# Antibody Fv substitutions against ribosomal protein uL30m

Our target is the large ribosomal subunit protein uL30m from Leotiomycetes: MSYFRITLMRSGIGLTKRTQGVLKALGLRQRMKTVFYPVTPEVAGQIMKVKELVSVREVDRALTVQELIAERKPDTGFYMEKAVPR

Our starting Fv, numbered sequentially along each chain: VH: QVQLVQSGAEVKKPGSSVKVSCKASGGSFDGDAVSWVRQAPGQGLEWMGWIKPMLGFANYAQKFQGRVIITADESSNTAYMELNSLKSEDTAVYYCAKPPDDDDDDSGDYGDNLMDIWGQGTMVTVSS VL: DIVLTQTPLSLPVSLGDQASISCRSSQSLLDTDGDNYLHWYLQKPGQSPKLLIYKASNRASGVPDRFSGSGSGTDFTLKISRVEAEDLGVYFCSQDLSLNPITFGAGTKLELK

In silico complex, binder last:
Amino acid sequence: MSYFRITLMRSGIGLTKRTQGVLKALGLRQRMKTVFYPVTPEVAGQIMKVKELVSVREVDRALTVQELIAERKPDTGFYMEKAVPR
Amino acid sequence: QVQLVQSGAEVKKPGSSVKVSCKASGGSFDGDAVSWVRQAPGQGLEWMGWIKPMLGFANYAQKFQGRVIITADESSNTAYMELNSLKSEDTAVYYCAKPPDDDDDDSGDYGDNLMDIWGQGTMVTVSS
Amino acid sequence: DIVLTQTPLSLPVSLGDQASISCRSSQSLLDTDGDNYLHWYLQKPGQSPKLLIYKASNRASGVPDRFSGSGSGTDFTLKISRVEAEDLGVYFCSQDLSLNPITFGAGTKLELK
Repeated sequence: MSYFRITLMRSGIGLTKRTQGVLKALGLRQRMKTVFYPVTPEVAGQIMKVKELVSVREVDRALTVQELIAERKPDTGFYMEKAVPR
Repeated sequence: QVQLVQSGAEVKKPGSSVKVSCKASGGSFDGDAVSWVRQAPGQGLEWMGWIKPMLGFANYAQKFQGRVIITADESSNTAYMELNSLKSEDTAVYYCAKPPDDDDDDSGDYGDNLMDIWGQGTMVTVSS
Repeated sequence: DIVLTQTPLSLPVSLGDQASISCRSSQSLLDTDGDNYLHWYLQKPGQSPKLLIYKASNRASGVPDRFSGSGSGTDFTLKISRVEAEDLGVYFCSQDLSLNPITFGAGTKLELK
């Protein structure tokens, strides 16, 4: 079974009630929050409504909180090699 | 403020099913999860599952997987819990619960599944 | 599933006493956002449960400031600085950590001596 891995990249403050409602339904209440949902048309439809605010990728399993914490230790993770170090 | 109004008490025979409704009054579910929790007489609280109506996604406690069906109708602001193959140990008060009403602040102040607003409870008695 | 162990299960008090209730979790309730997803409820006789404290330490709306919550990770405490008659009932801790089934502690009955 495949999962969407969804991370909130930008705040929904000041956006429409509908957009904020979608973020709330997805459980995306703070920047850099990561959530997992099964790949379904219903979830995909909601993601599309907030696509400008989130980073999404498909993964083969949902991670636990402990696994996410371990992954996020320093901000110098694997994708940081593209960003300027300061 | 939203209130959750549940359907009335039911008396059921073993092997039958019950479907309890939970209607949001004075507001709507929006992006909230709606949880179902039961309490047998003199016992503690037992979470059964939740539904996020906007996502069409329900999640069930393992104990109830295969016997419980949680659904919602957004157009009527009503959530439902159906419990099948009833046994005498299913005698309990059944509650629905949801997070606080949304306001316009960007609050990470509460969880998305927080059980702040509770229905009045529905007594389901299973006896022969 | 995450197990929540409350102590004590029964807490006899006199009005005006300070009361303290413990909730211990089988695993950390600290989520990636830095918050502890541990909540406290009071259920008075014949009533639905009522939220008192959310995310370990935040009082819900309308909850008197004599209620306070503390703790992080696996160990949490609810304190009542001066018990009043309206505070009697059963207190439950609960967790809703991401991707976990929601669970409750067994409850602590706060009752008069």

Every structure and every change in binding here is a computed prediction, unconfirmed by measurement.

## Heavy-chain K52R and D106L

We begin with two heavy-chain substitutions. Lys52, in CDR-H2, hydrogen-bonds to target Tyr37 and the backbone of target Ala25, while Asp106, in CDR-H3, has no steady contact. Carrying K52R and D106L, the mutant is probably a weaker binder than the starting design, which remains the running best.

Arg52 keeps both bonds, and Leu106 reaches target Gly12, Gln20, Leu23 and Arg29. But the pose shifts, and heavy-chain Met54 loses much of its hold. That may outweigh the gains, though we cannot blame either substitution alone.

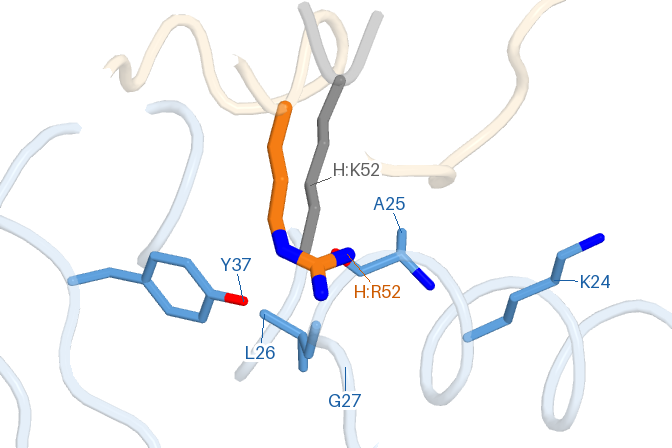
Heavy-chain K52R near target Ala25 and Tyr37, with the old side chain gray, the new one orange and target residues blue. Only one of the repeated predictions is pictured each time, with dashes for its possible hydrogen bonds; the text counts only contacts that most of the models share.

## Heavy-chain D30W and M54L

Asp30, in CDR-H1, has no regular partner. Met54 packs against target Gly21, Val22, Ala25 and Gln46, and its backbone hydrogen-bonds to Gln46. D30W with M54L leaves the mutant an about equally good binder in the prediction, so we keep neither.

Leu54 gives up Gly21 and the hydrogen bond, while Trp30 covers target Arg18 and Gly21. Heavy-chain Asp112 also loses its salt bridge to target Arg29. Perhaps gains and losses cancel.

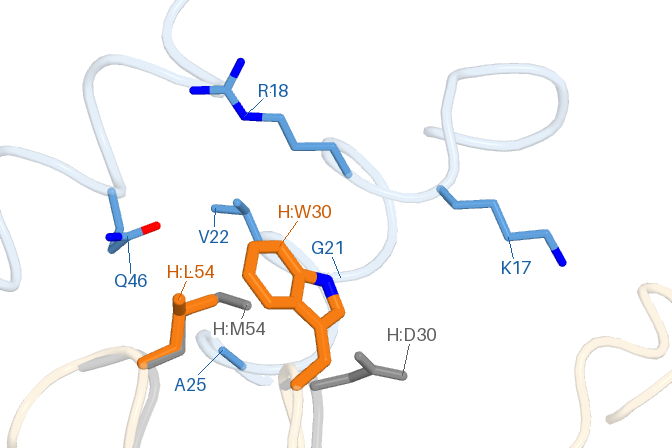
Heavy-chain M54L and D30W with target Arg18, Gly21, Val22, Ala25 and Gln46.

## Heavy-chain L55T

Next door, Leu55 nestles among target Ala25, Leu26, Tyr37 and Gln46. Predicted binding with L55T worsens sharply, and we discard it.

The mutant has no reliable pose, so we cannot read its contacts. Threonine is shorter and more polar than leucine, and plausibly fails to fill this largely hydrophobic patch.

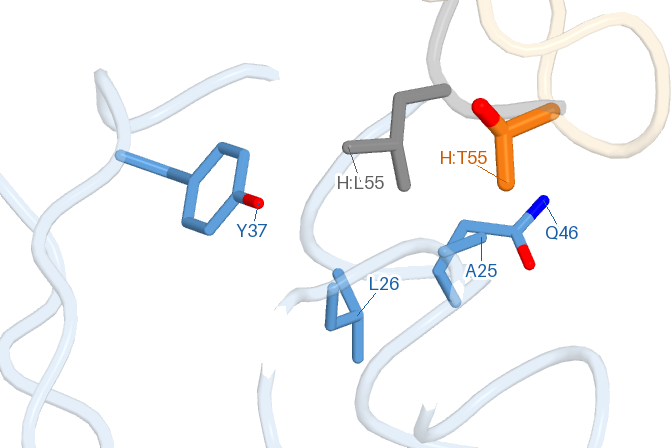
Heavy-chain L55T with target Ala25, Leu26, Tyr37 and Gln46.

## Heavy-chain G31W and light-chain L30V

Heavy-chain Gly31 grazes target Gly21, Lys24 and Ala25, and light-chain Leu30 grazes target Val65 and Ile69. The pair leaves predicted binding essentially unchanged and is set aside.

Val30 stays just as peripheral. Trp31 packs against target Gly21 and Val22, but heavy-chain Met54, Leu55 and Asp112 each lose a contact, so the ring may simply trade one interaction for another.

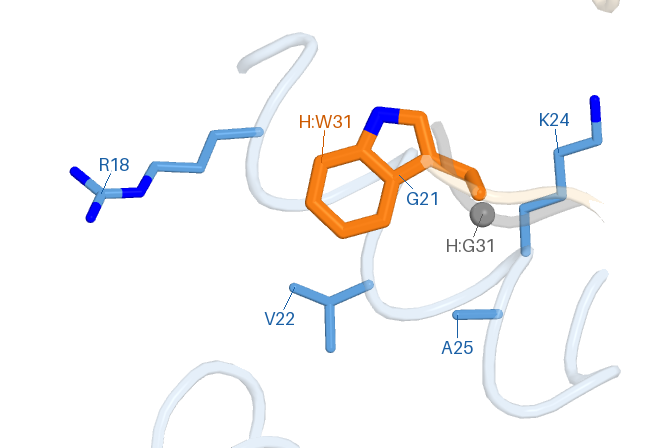
Heavy-chain G31W with target Gly21, Val22, Lys24 and Ala25.

## Light-chain L99S

Over in CDR-L3, Leu99 rests against target Phe36. The binder with L99S should bind about as avidly as the running best, which stays in place.

Ser99 loses Phe36 and only brushes target Leu63. Apparently the leucine's contact contributes little.

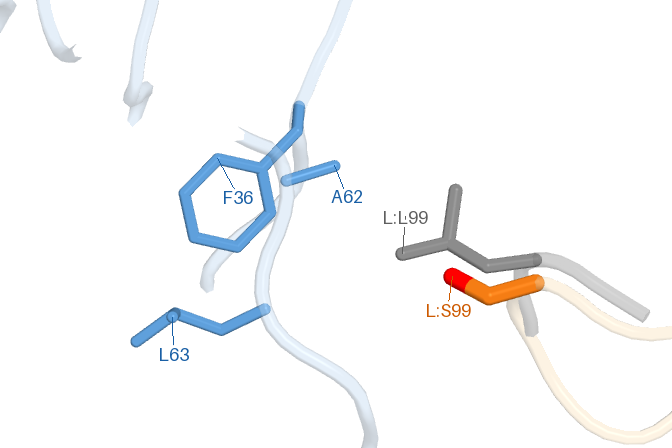
Light-chain L99S with target Phe36, Ala62 and Leu63.

## Heavy-chain F57Y and light-chain N100Q

Heavy-chain Phe57 lies against target Tyr37 and Pro38, whereas light-chain Asn100 has no steady contact. These substitutions, when placed in the running best, shift predicted binding favorably, and we carry both forward.

Tyr57 keeps the same partners, as suits an aromatic ring beside tyrosine and proline, and Gln100 just skims target Thr64. The contacts neither explain the gain nor tell us which substitution supplies it.

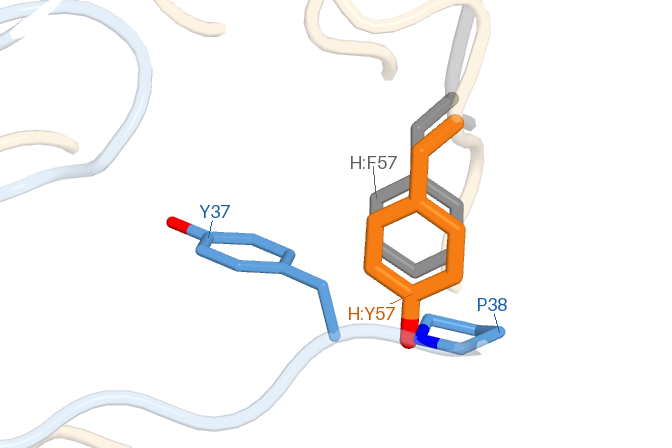
Heavy-chain F57Y with target Tyr37 and Pro38.

## Heavy-chain G56R

Gly56 sits between Leu55 and Tyr57 with no lasting contact of its own. Carrying G56R, the mutant is probably a stronger binder, and it becomes the running best.

Arg56 packs against target Glu42, although heavy-chain Met54 loses its hydrogen bond and Leu55 loses target Ala25. Notice that no salt bridge appears here. The benefit may come from having a side chain where glycine offers none.

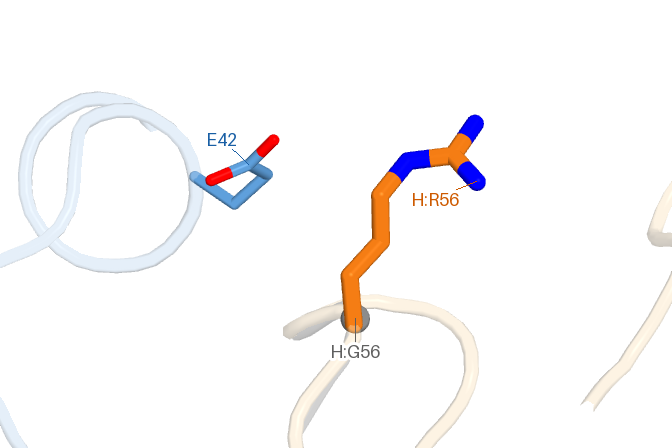
Heavy-chain G56R with target Glu42.

## Light-chain L29V and L99Q

Leu29, in CDR-L1, makes no steady contact, and Leu99 now touches target Phe36 and Thr64. L29V with L99Q leaves the mutant a stronger predicted binder, so both join the running best.

Val29 stays out of contact. Gln99 packs against target Phe36 and Leu63, and light-chain Asp31 regains a salt bridge to target Lys33. Glutamine offers both reach and a polar tip, which may suit this spot, but we cannot separate its effect from that of Val29.

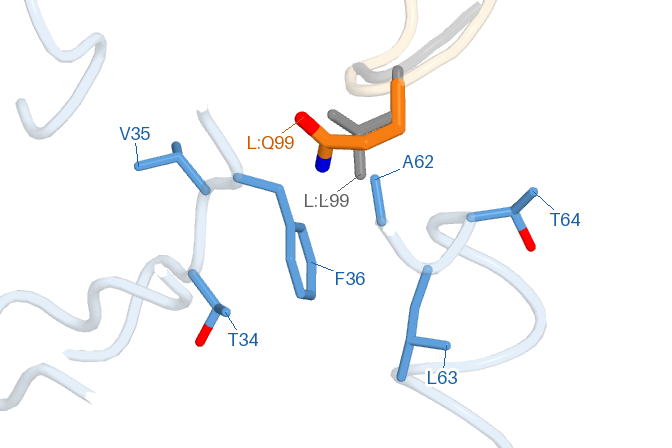
Light-chain L99Q with target Phe36, Leu63 and Thr64.

## Light-chain Q100D

We return to Gln100 and its glancing contact with target Thr64. Modelled binding with Q100D holds, and we keep the glutamine.

Asp100 has no steady partner. Light-chain Gln99 trades target Leu63 for Val35 and a hydrogen bond to the Phe36 backbone, and heavy-chain Arg56 forms a salt bridge with target Glu42. With no net change, the glutamine at 100 seems dispensable.

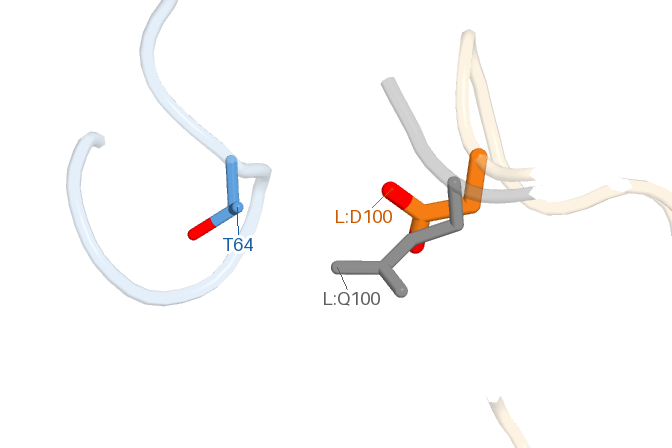
Light-chain Q100D with target Thr64.

## Light-chain Y37F

The light chain's own Tyr37, in CDR-L1, only brushes target Lys33. Y37F leaves predicted binding much as it was, and the tyrosine stays.

Without the hydroxyl, the ring has no steady contact, which suggests that little depends on that group here.

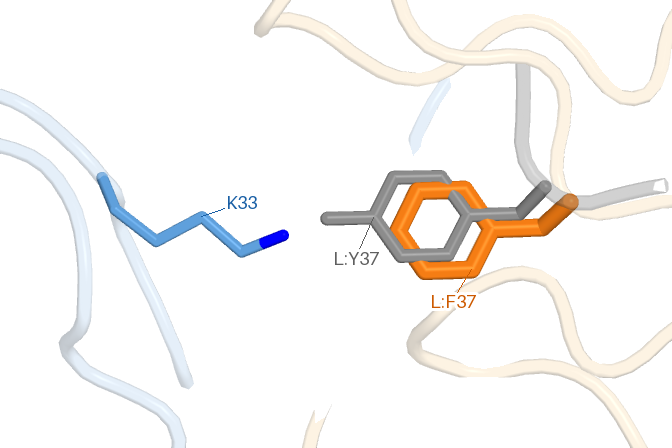
Light-chain Y37F with target Lys33.

## Light-chain D31E

Asp31 forms a salt bridge with target Lys33 and packs against target Val65. The binder with D31E should bind about as avidly as the running best, and we leave it behind.

The longer Glu31 hardly reaches either partner, while light-chain Thr32 picks up target Leu68 and Gln99 hydrogen-bonds to the target Leu63 backbone. Either these compensate or the original salt bridge is worth little.

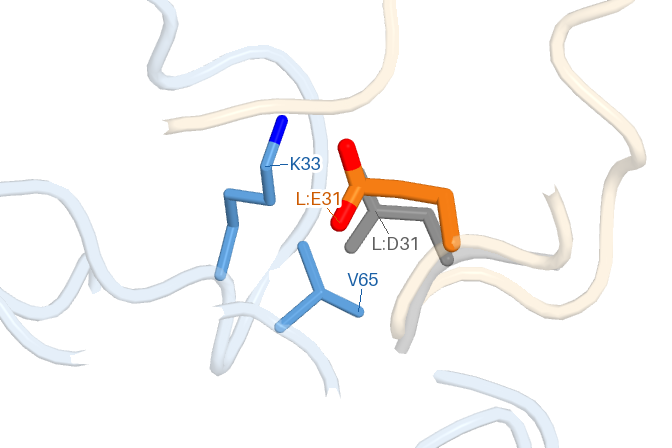
Light-chain D31E with target Lys33 and Val65.

## Heavy-chain R56D

Now we reverse the charge of Arg56, which lies against target Glu42. R56D, when placed in the running best, leaves predicted binding about where it was, so we retain arginine.

Asp56 still packs against Glu42, despite bringing like charges together. Charge attraction is therefore an unlikely explanation for the earlier gain; packing, or simply replacing a flexible glycine, fits both results.

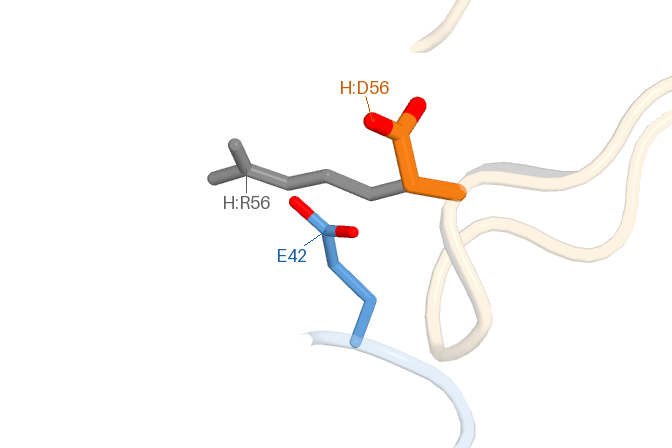
Heavy-chain R56D with target Glu42.

## Light-chain L97F and S98R

In CDR-L3, Leu97 packs against target Val65, and Ser98 grazes target Lys33 and Val65. Carrying L97F and S98R, the mutant is probably a weaker binder, and we drop both.

Both new side chains touch Val65, but light-chain Asp31 loses that residue, light-chain Gln99 loses target Phe36, and heavy-chain Asp112 loses target Gly27. The combined bulk may crowd out neighboring contacts.

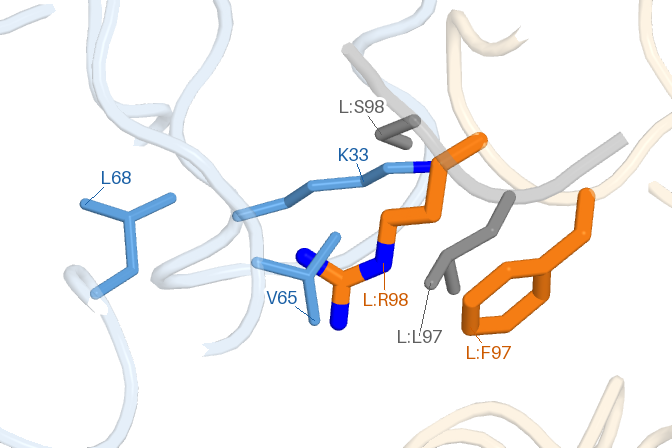
Light-chain L97F and S98R with target Lys33, Val65 and Leu68.

## Heavy-chain N113L

Asn113, in CDR-H3, has no steady contact with the target. N113L leaves the mutant a stronger predicted binder, and this is our new running best.

Leu113 has no steady contact either. Instead, heavy-chain Leu55 gains target Val43, light-chain Asp33 packs against target Lys33, and light-chain Gln99 bonds to the target Leu63 backbone, while light-chain Asp31 loses its salt bridge. The effect looks indirect, perhaps through loop shape.

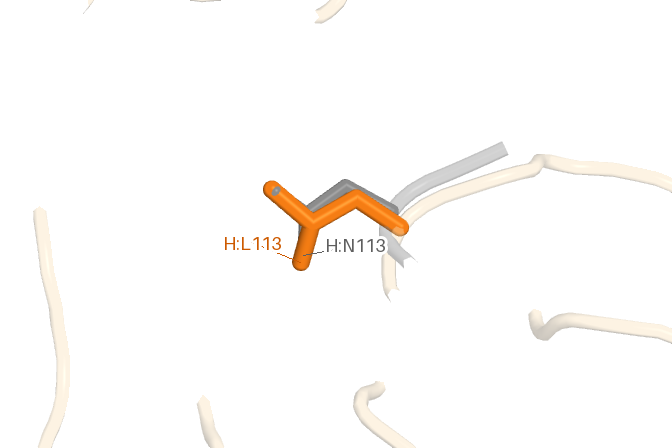
Heavy-chain N113L, with no target residue close enough to draw.

## Heavy-chain D102Y and D112S

In the same loop, Asp102 forms salt bridges with target Lys24 and Arg29, and Asp112 rests on target Gly27. Predicted binding with D102Y and D112S holds, so both aspartates stay.

Tyr102 packs against Lys24 without the bridges, and Ser112 makes only glancing contact. Heavy-chain Gly31 gains a backbone hydrogen bond to target Ala25 amid other rearrangements. These salt bridges appear replaceable.

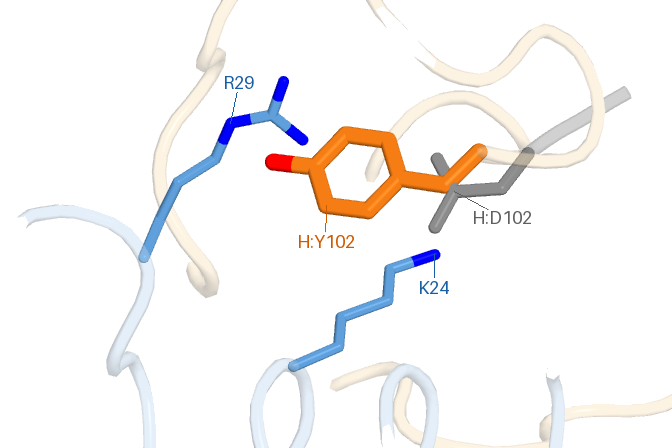
Heavy-chain D102Y with target Lys24 and Arg29.

## Heavy-chain G31A and L55E

Gly31 just skims target Ala25, while Leu55 packs against target Leu26, Tyr37, Val43 and Gln46. Together, G31A and L55E weaken predicted binding, and we keep neither.

Ala31 remains marginal. Glu55 occupies the patch and hydrogen-bonds to the target Leu26 backbone, but heavy-chain Lys52 loses its bond to target Ala25, and Met54 loses target Val22. Burying a charge among hydrophobic residues is the likely cost, consistent with L55T, although this pair does not isolate it.

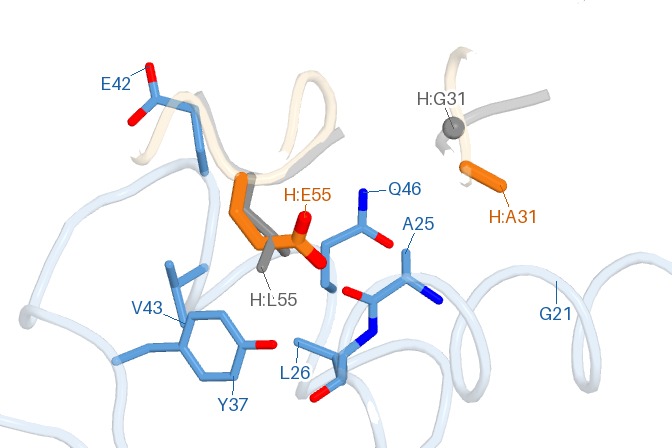
Heavy-chain L55E and G31A with target Ala25, Leu26, Tyr37, Val43 and Gln46.

## Heavy-chain G31W

Here tryptophan alone replaces Gly31, with its faint contact to target Ala25. The binder with G31W should bind about as avidly as the running best, so glycine stays.

Trp31 packs against target Gly21. There seems to be room for bulk here, but little reward.

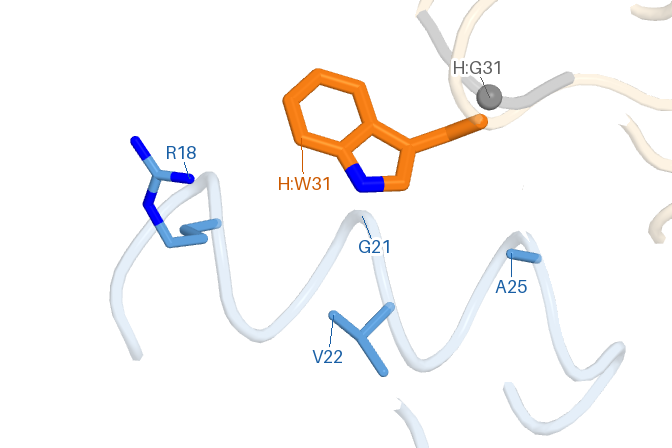
Heavy-chain G31W with target Arg18, Gly21, Val22 and Ala25.

## Heavy-chain G56R, F57Y and N113L with light-chain L29V, L99Q and N100Q

These substitutions make up our best design overall, which has a confidently modelled interface and is predicted to bind far better than the start.

Its sequence: VH: QVQLVQSGAEVKKPGSSVKVSCKASGGSFDGDAVSWVRQAPGQGLEWMGWIKPMLRYANYAQKFQGRVIITADESSNTAYMELNSLKSEDTAVYYCAKPPDDDDDDSGDYGDLLMDIWGQGTMVTVSS VL: DIVLTQTPLSLPVSLGDQASISCRSSQSVLDTDGDNYLHWYLQKPGQSPKLLIYKASNRASGVPDRFSGSGSGTDFTLKISRVEAEDLGVYFCSQDLSQQPITFGAGTKLELK

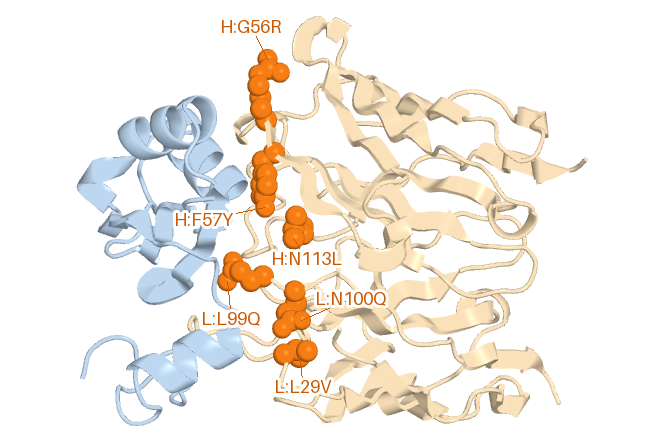
The final complex, with the target pale blue, the binder pale orange and side chains that differ from the start as orange spheres.

So what does this target want? The predictions favor a hydrophobic anchor in CDR-H2, above all heavy-chain Leu55 against target Leu26, Tyr37, Val43 and Gln46. Around it, the heavy chain offers hydrogen bonds from Lys52, a nonpolar side chain at 54, a residue larger than glycine at 56, of either charge, and an aromatic ring at 57 against target Tyr37 and Pro38. Leucine is favored at heavy-chain 113, apparently indirectly.

On the light chain, the favored design has Leu97 against target Val65 and Gln99 against target Phe36 and Leu63. Aspartates on both chains face target Lys24, Arg29 and Lys33, but the salt bridges we probed seem negotiable.

The predictions argue against a small polar residue at heavy-chain 55, and probably a charged one too. They also disfavor combined bulk at light-chain 97 and 98, and the pose-shifting heavy-chain pair K52R and D106L.